The binder covered a surface of formamidopyrimidine-DNA glycosylase (MutM) from Thermomicrobium roseum where strands, loops and helices bring together aromatic side chains, a few acids and many arginines. It was a nanobody, and each step changed the parent sequence, meaning the best design up to that point. All structures and outcomes here are a structural model's predictions, plausible but unverified by experiment.

Target sequence: PELPEVETIRRTLAPVLIGALVIGALRGEHPEDILLDPWPVFARRVRRHRIVALERRGKYLAARFEDGDRLVIHLGMTGELRLSHPATAPGKHCHLALVLRSLRPLPPSLVDQRQRFLLRYLDIRRFGRIALLDQAGWETFTARLGPEPLDPTLDPRALWSRLRERRTAIKAALLDQALLAGIGNIYADEALFQARLHPARRCQTLSLDEVERLLVALRTVLSAAIENAGTTIRDYRDGQGRAGSFQSRLQVYGKPAGTPCPRCGTGLARIRIAGRSSVFCPRCQPLH

Starting nanobody: EVQLVESGGGLVQPGGSLRLSCAASGFTFSDYMMGWFRQAPGQEREFVAAIERRGDSTDYSDSAEGRFTISRDNAKNTVYLQMNSLKPEDTGVYFCARGEWMSYEWGMDVWGQGTQVTVSS

A model of the two together, with the target as the first chain:
Amino acid sequence: PELPEVETIRRTLAPVLIGALVIGALRGEHPEDILLDPWPVFARRVRRHRIVALERRGKYLAARFEDGDRLVIHLGMTGELRLSHPATAPGKHCHLALVLRSLRPLPPSLVDQRQRFLLRYLDIRRFGRIALLDQAGWETFTARLGPEPLDPTLDPRALWSRLRERRTAIKAALLDQALLAGIGNIYADEALFQARLHPARRCQTLSLDEVERLLVALRTVLSAAIENAGTTIRDYRDGQGRAGSFQSRLQVYGKPAGTPCPRCGTGLARIRIAGRSSVFCPRCQPLH
Amino acid sequence: EVQLVESGGGLVQPGGSLRLSCAASGFTFSDYMMGWFRQAPGQEREFVAAIERRGDSTDYSDSAEGRFTISRDNAKNTVYLQMNSLKPEDTGVYFCARGEWMSYEWGMDVWGQGTQVTVSS
């Protein structure tokens, strides 16, 4: 999950989670692979917290509690947050669940007679991470992250100045969460295509105009992906368990080499940057 | 002091195999995701493989998938990269790296010095 998927999860979980009280936690298969804290510490510390906000920073989801502590979640590659009725079996790869009590009516398919429901964390590959951070910990953690690409106050000149200091390929820089938070392989390829920039283009060679185009392209692609509930290739699901639909609108990502460019018909090319496939149109995205 | 020391590099013919080892010390090895990266002359360091803390989940670059296998032995504080069907394009310096606890995206905070792999006829 990249920024659009995490934002979609945030939006679809927020109506259910905000205002709910955490009354306990249930141990699953391998919580130690996911949690920063040992299970007994986590289970004790999470109780009696009311969720007052559900926030996103880059690819990180944060449930903020009344006292300012945050439950911070990174989904890795295959993490899923699933709402469930307490009687529903956890299924495979469930590593933990929060037991929550709703202060508002919810469907009987979700809550029991005591208004309890579960937020389960499932993760096939267990690359996800969950931590309880206080405000100081959250500030220290987020100081490492670059600006939000969808923040309207992000100045293209400031981004350009930072790119001028780098000699790496622009795609590698877009994947760097310290430069811009929340961009991964899918949306880097899509934005570079829309901006007509070659993924191997060296950062220091970009003009201010090219950086402005790239930022516009990023915002356009990320916003469209959010409007379409994100991209599902295999595993991503929103907070209601539904697949995203943006995969049908992808222009270059994941396409075989030789596939006709949707803009000009030239066969798409594939190269590797930072160990990942990059798909681009060699005519629309010239190297120079 | 935290250290990662790679070994097992060398010269091999195309189609051959090598097994790289990385000995870790100075930290609780089993608490960290580990990875292998490589760098050819004049190129950026690129991701090859990663393995989660318990060793039962892995990720590979497109070029490594199907040919390379990452594994770990937490009792010996060692991570391995078995490389089969080697190609000249696999030539480079191979680095072992320790993953930051909060990022699966290969935010690496400690690096080894590297071991040279050369694939040439």

Numbering runs sequentially along each chain rather than following an antibody scheme, and every swap was in the binder.

## Step 1: M102Y

M102 in CDR3 became tyrosine. The starting nanobody could not be placed reliably on the target, so the methionine's contacts were unknown. The variant was probably a poorer predicted binder and was dropped. Its placement was also uncertain, leaving no structural explanation.

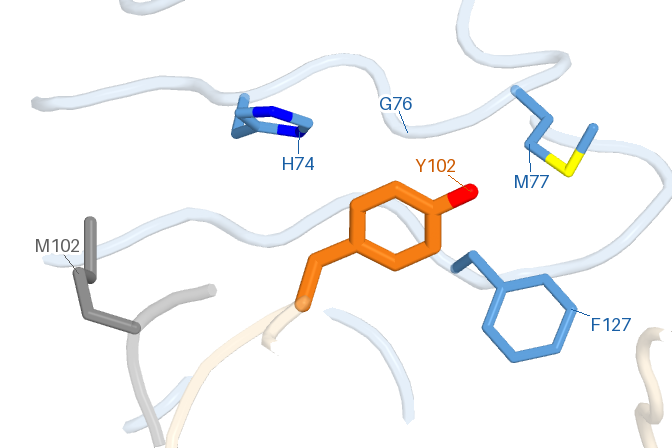
M102Y near target H74, M77 and F127, with the old binder overlaid on the new pose (old side chain gray, new orange, target residues blue). Here and below, any dashes link polar atoms that lie close in one sampled model; the discussion ignores those that don't recur across predictions.

## Step 2: Y104F

This swap removed the hydroxyl from CDR3 residue Y104, whose partners were likewise unknown. It was predicted to be roughly neutral, and the parent sequence stayed. Without a dependable pose, this said little about the hydroxyl's role.

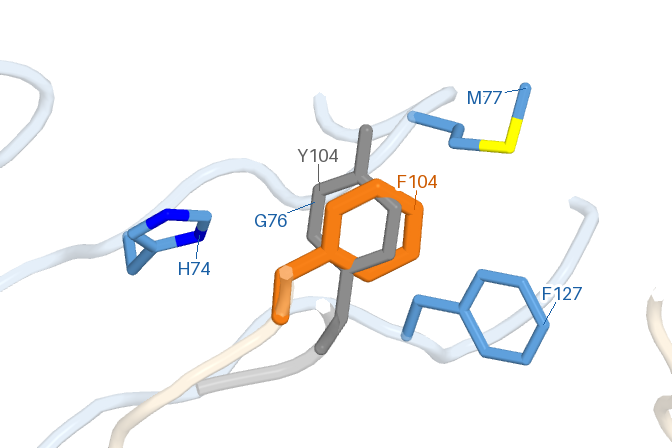
Y104F beside target H74, G76, M77 and F127.

## Step 3: M102L

M102, still without assignable contacts, became leucine. Predicted affinity was about unchanged, and the swap was not kept. Exchanging one hydrophobic side chain for another left the binding mode unresolved.

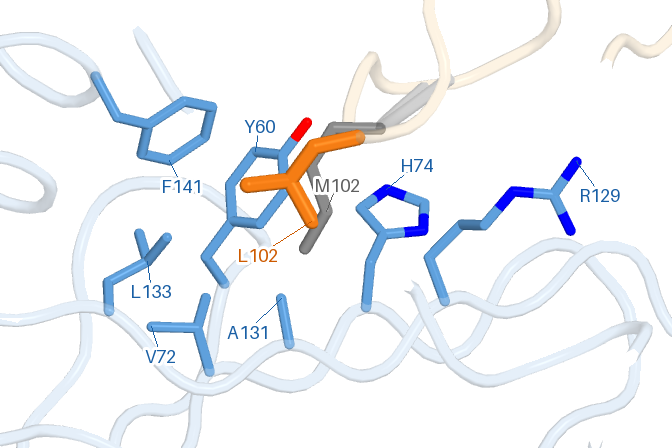
M102L with target Y60, V72, H74 and F141.

## Step 4: M102E

The same methionine was replaced by negatively charged glutamate. Predicted affinity rose sharply, and this became the parent sequence.

The nanobody now had a well-defined pose, with E102 hydrogen bonding to target Y60 and resting against target H74, both on strands. A carboxylate on a flexible arm probably supplied a well-placed acceptor that methionine, leucine and the bulkier tyrosine could not.

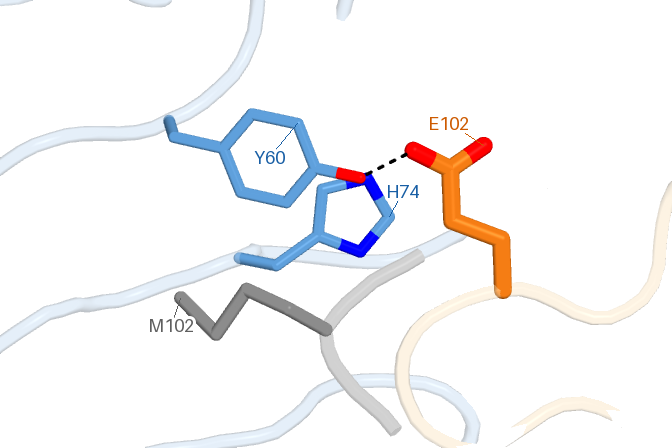
M102E with target Y60 and H74, the old binder overlaid on the new pose.

## Step 5: S57R

Arginine replaced S57 in CDR2, which had touched target R125 and hydrogen bonded to its backbone. The swap was predicted to weaken binding greatly and was discarded. No reliable pose remained. Arginine probably fitted poorly in the serine's space, and it brought positive charge toward target R125.

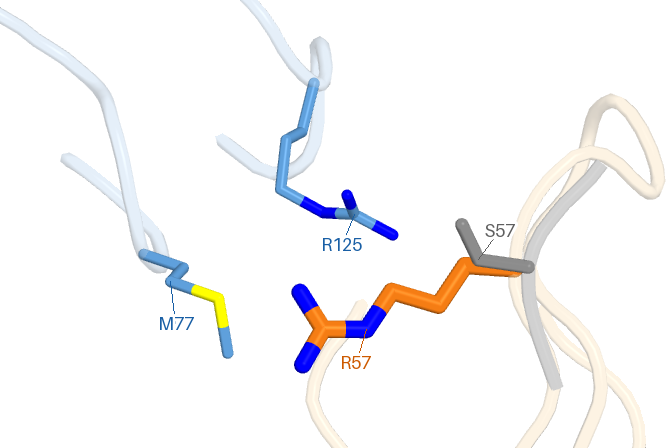
S57R with target M77 and R125, the old binder overlaid on the new pose.

## Step 6: S103H

S103 in CDR3, which lay against target F127, became histidine. This was a far poorer predicted binder, so serine stayed.

H103 still touched F127, but contacts shifted elsewhere. Binder R53 lost contacts with target E32 and D33 and gained bonds to the backbone of target R126 and G128, while binder E44 lost its salt bridge to target R202. Histidine may have shifted the whole nanobody, since its local contact did not explain the loss.

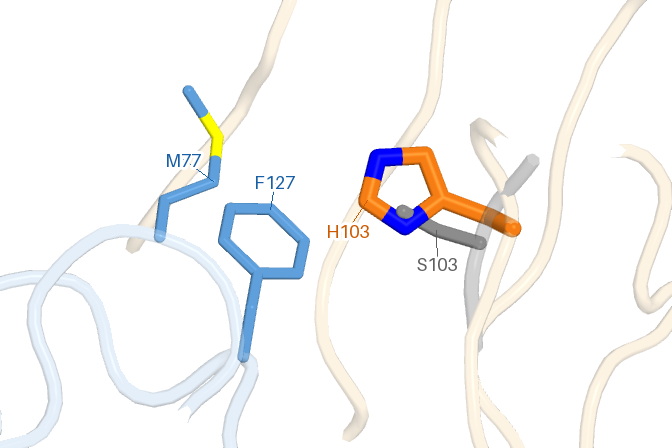
S103H beside target M77 and F127.

## Step 7: W101F

Phenylalanine replaced W101 in CDR3, which had nestled among target Y60, V72, H74, R129, A131 and F141, with its backbone hydrogen bonded to H74. Predicted affinity fell steeply, and tryptophan was retained. The pose became uncertain, suggesting that a single ring could not fill this largely hydrophobic site as the indole had.

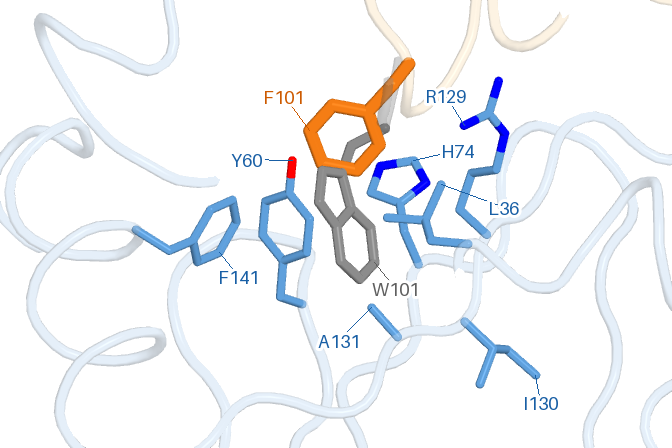
W101F among target Y60, H74, R129, A131 and F141.

## Step 8: R53D

Aspartate replaced R53 in CDR2. The arginine had hydrogen bonded to the backbone of target E32, D33 and L35, while lying close to the like-charged target R129. The swap was predicted to be strongly deleterious and was dropped.

The complex was no longer well defined. Aspartate's short side chain cannot donate hydrogen bonds to backbone carbonyls, which probably outweighed any relief of repulsion.

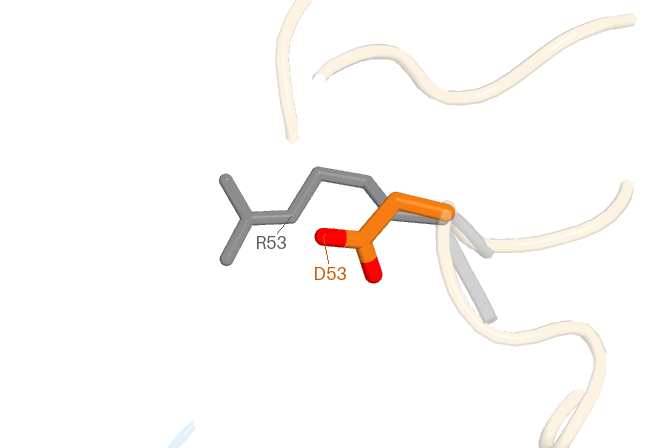
R53D, with the old binder overlaid on the new pose and no target residues drawn.

## Step 9: S103E

Binder S103, the neighbor of target F127, next became glutamate. This was expected to reduce affinity greatly, and the parent sequence was unchanged. The nanobody had no trustworthy placement, perhaps because burying a charge against a phenyl ring is costly.

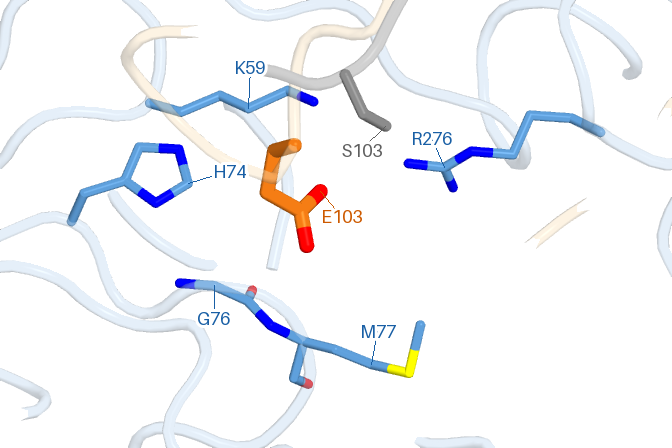
S103E with target K59, H74, M77 and R276, the old binder overlaid on the new pose.

## Step 10: S103Y

Tyrosine replaced the same serine beside target F127. The swap was predicted to strengthen binding and joined M102E in the parent sequence.

Y103 reached both target M77 and F127. Binder Y104 left M77 and hydrogen bonded to target R276, while binder W101 lost its backbone bond to target H74. Tyrosine's broad ring probably suited these nonpolar loop residues better than small serine, more polar histidine or charged glutamate.

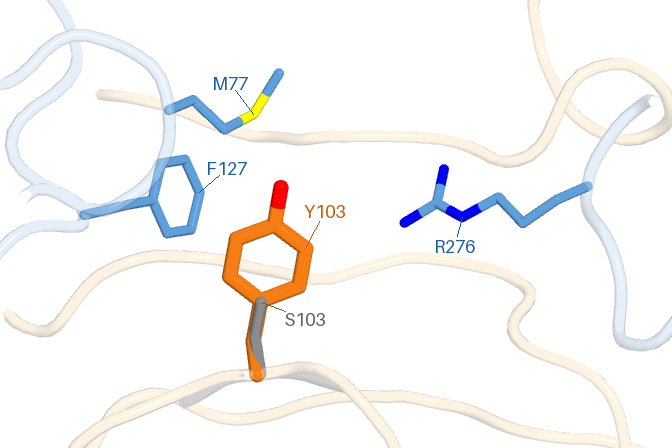
S103Y with target M77, F127 and R276.

## Step 11: D59Y and W106G

D59 in CDR2 became tyrosine, and W106 in CDR3 became glycine. The aspartate had touched target M77 and formed salt bridges with target R125 and R276, while the tryptophan had covered target Y60, L145, D176 and Q177.

Predicted affinity fell a long way, and neither swap was kept. The pose was unresolved. Losing the charge pairs, the large packing surface or both could have been responsible, as the two swaps were not tested separately.

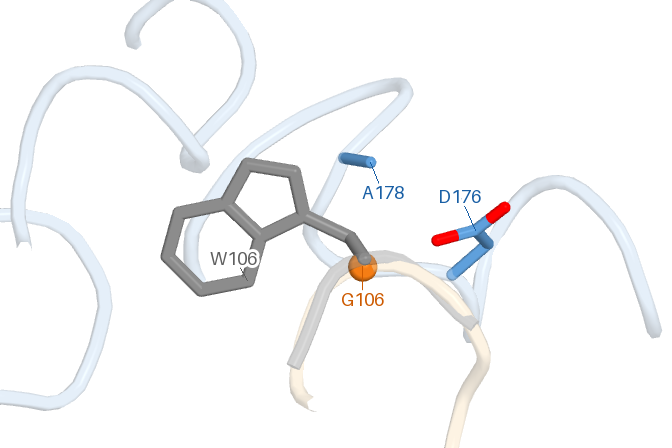
W106G with target D176 and A178, the old binder overlaid on the new pose.

## Step 12: E52T and R54S

In CDR2, E52 became threonine and R54 became serine. E52 had touched target F127 and paired with target R126, while sitting near the like-charged target D33. R54 had contacted target H30 and formed a salt bridge with D33. Together the swaps gave a better predicted binder, and both were carried forward.

T52 lay against target R126 and F127, and S54 hydrogen bonded to D33 through both side chain and backbone. Binder A50 and D59 also reached F127. However, binder D59 and Y104 lost their polar links to target R276, and binder D56 came near D33. Smaller side chains may have let CDR2 sit closer, though neither swap could be credited alone.

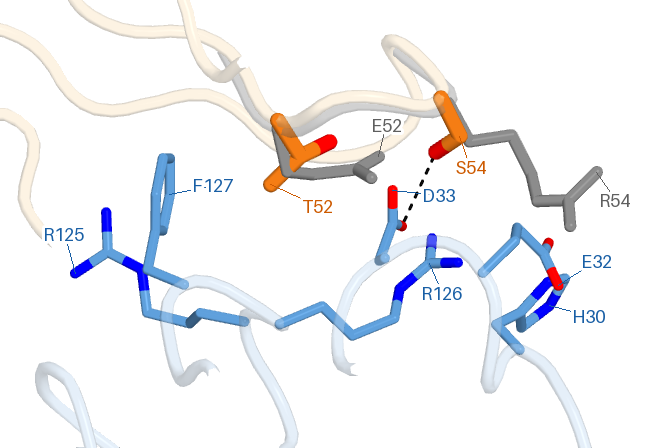
E52T and R54S with target H30, D33, R126 and F127.

## Step 13: T52D and W101Y

Binder T52, against target R126 and F127, became aspartate, and binder W101, in the site lined by target Y60, V72 and F141, became tyrosine. The pair was predicted to be highly deleterious and was discarded. No dependable pose emerged. Given step 7, the smaller ring was a plausible cause, but the added charge may also have contributed.

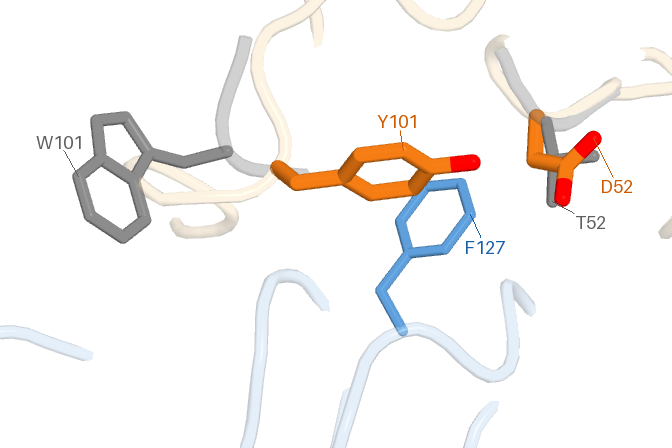
T52D and W101Y with target F127, the old binder overlaid on the new pose.

## Step 14: W101D

Aspartate replaced binder W101 in the same cluster of target residues. This was expected to reduce affinity severely, so the parent sequence stood. The pose was again uncertain, probably because a small charged group could not replace the indole's nonpolar contacts.

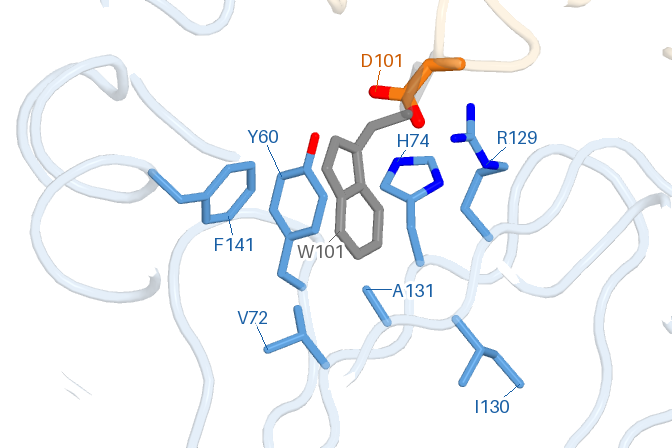
W101D among target Y60, V72, H74, R129 and F141.

## The resulting design

The best design carried E52T, R54S, M102E and S103Y. It was a far better predicted binder than the start, with a confidently modelled interface.

Final sequence: EVQLVESGGGLVQPGGSLRLSCAASGFTFSDYMMGWFRQAPGQEREFVAAITRSGDSTDYSDSAEGRFTISRDNAKNTVYLQMNSLKPEDTGVYFCARGEWEYYEWGMDVWGQGTQVTVSS

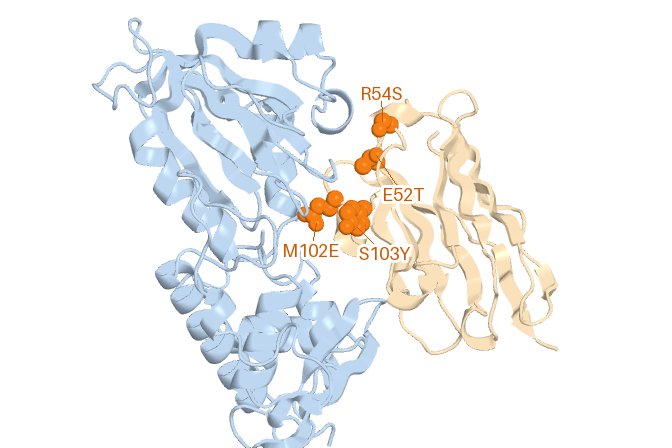
The whole complex, with the target pale blue, the binder pale orange and the side chains that differ from the start as orange spheres.

## What this target wants

In CDR3, the predictions favored tryptophan at 101 against the target's strands, glutamate at 102 to bond with target Y60, and tyrosine at 103 against target M77 and F127. In CDR2, they favored R53 and S57 for bonding to the target's backbone, along with the small polar pair T52 and S54.

Binder D59 and W106 were favored too, though only tested together. Framework residues E44, E46 and D62 formed salt bridges with target R202, R272 and R270 respectively, but were never varied.

The predictions argued against smaller residues at 101, methionine, leucine or tyrosine at 102, histidine or glutamate at 103, aspartate at 53 and arginine at 57. Even on this arginine-rich surface, adding an acid was predicted to help only at 102, where it had a specific hydrogen-bonding partner.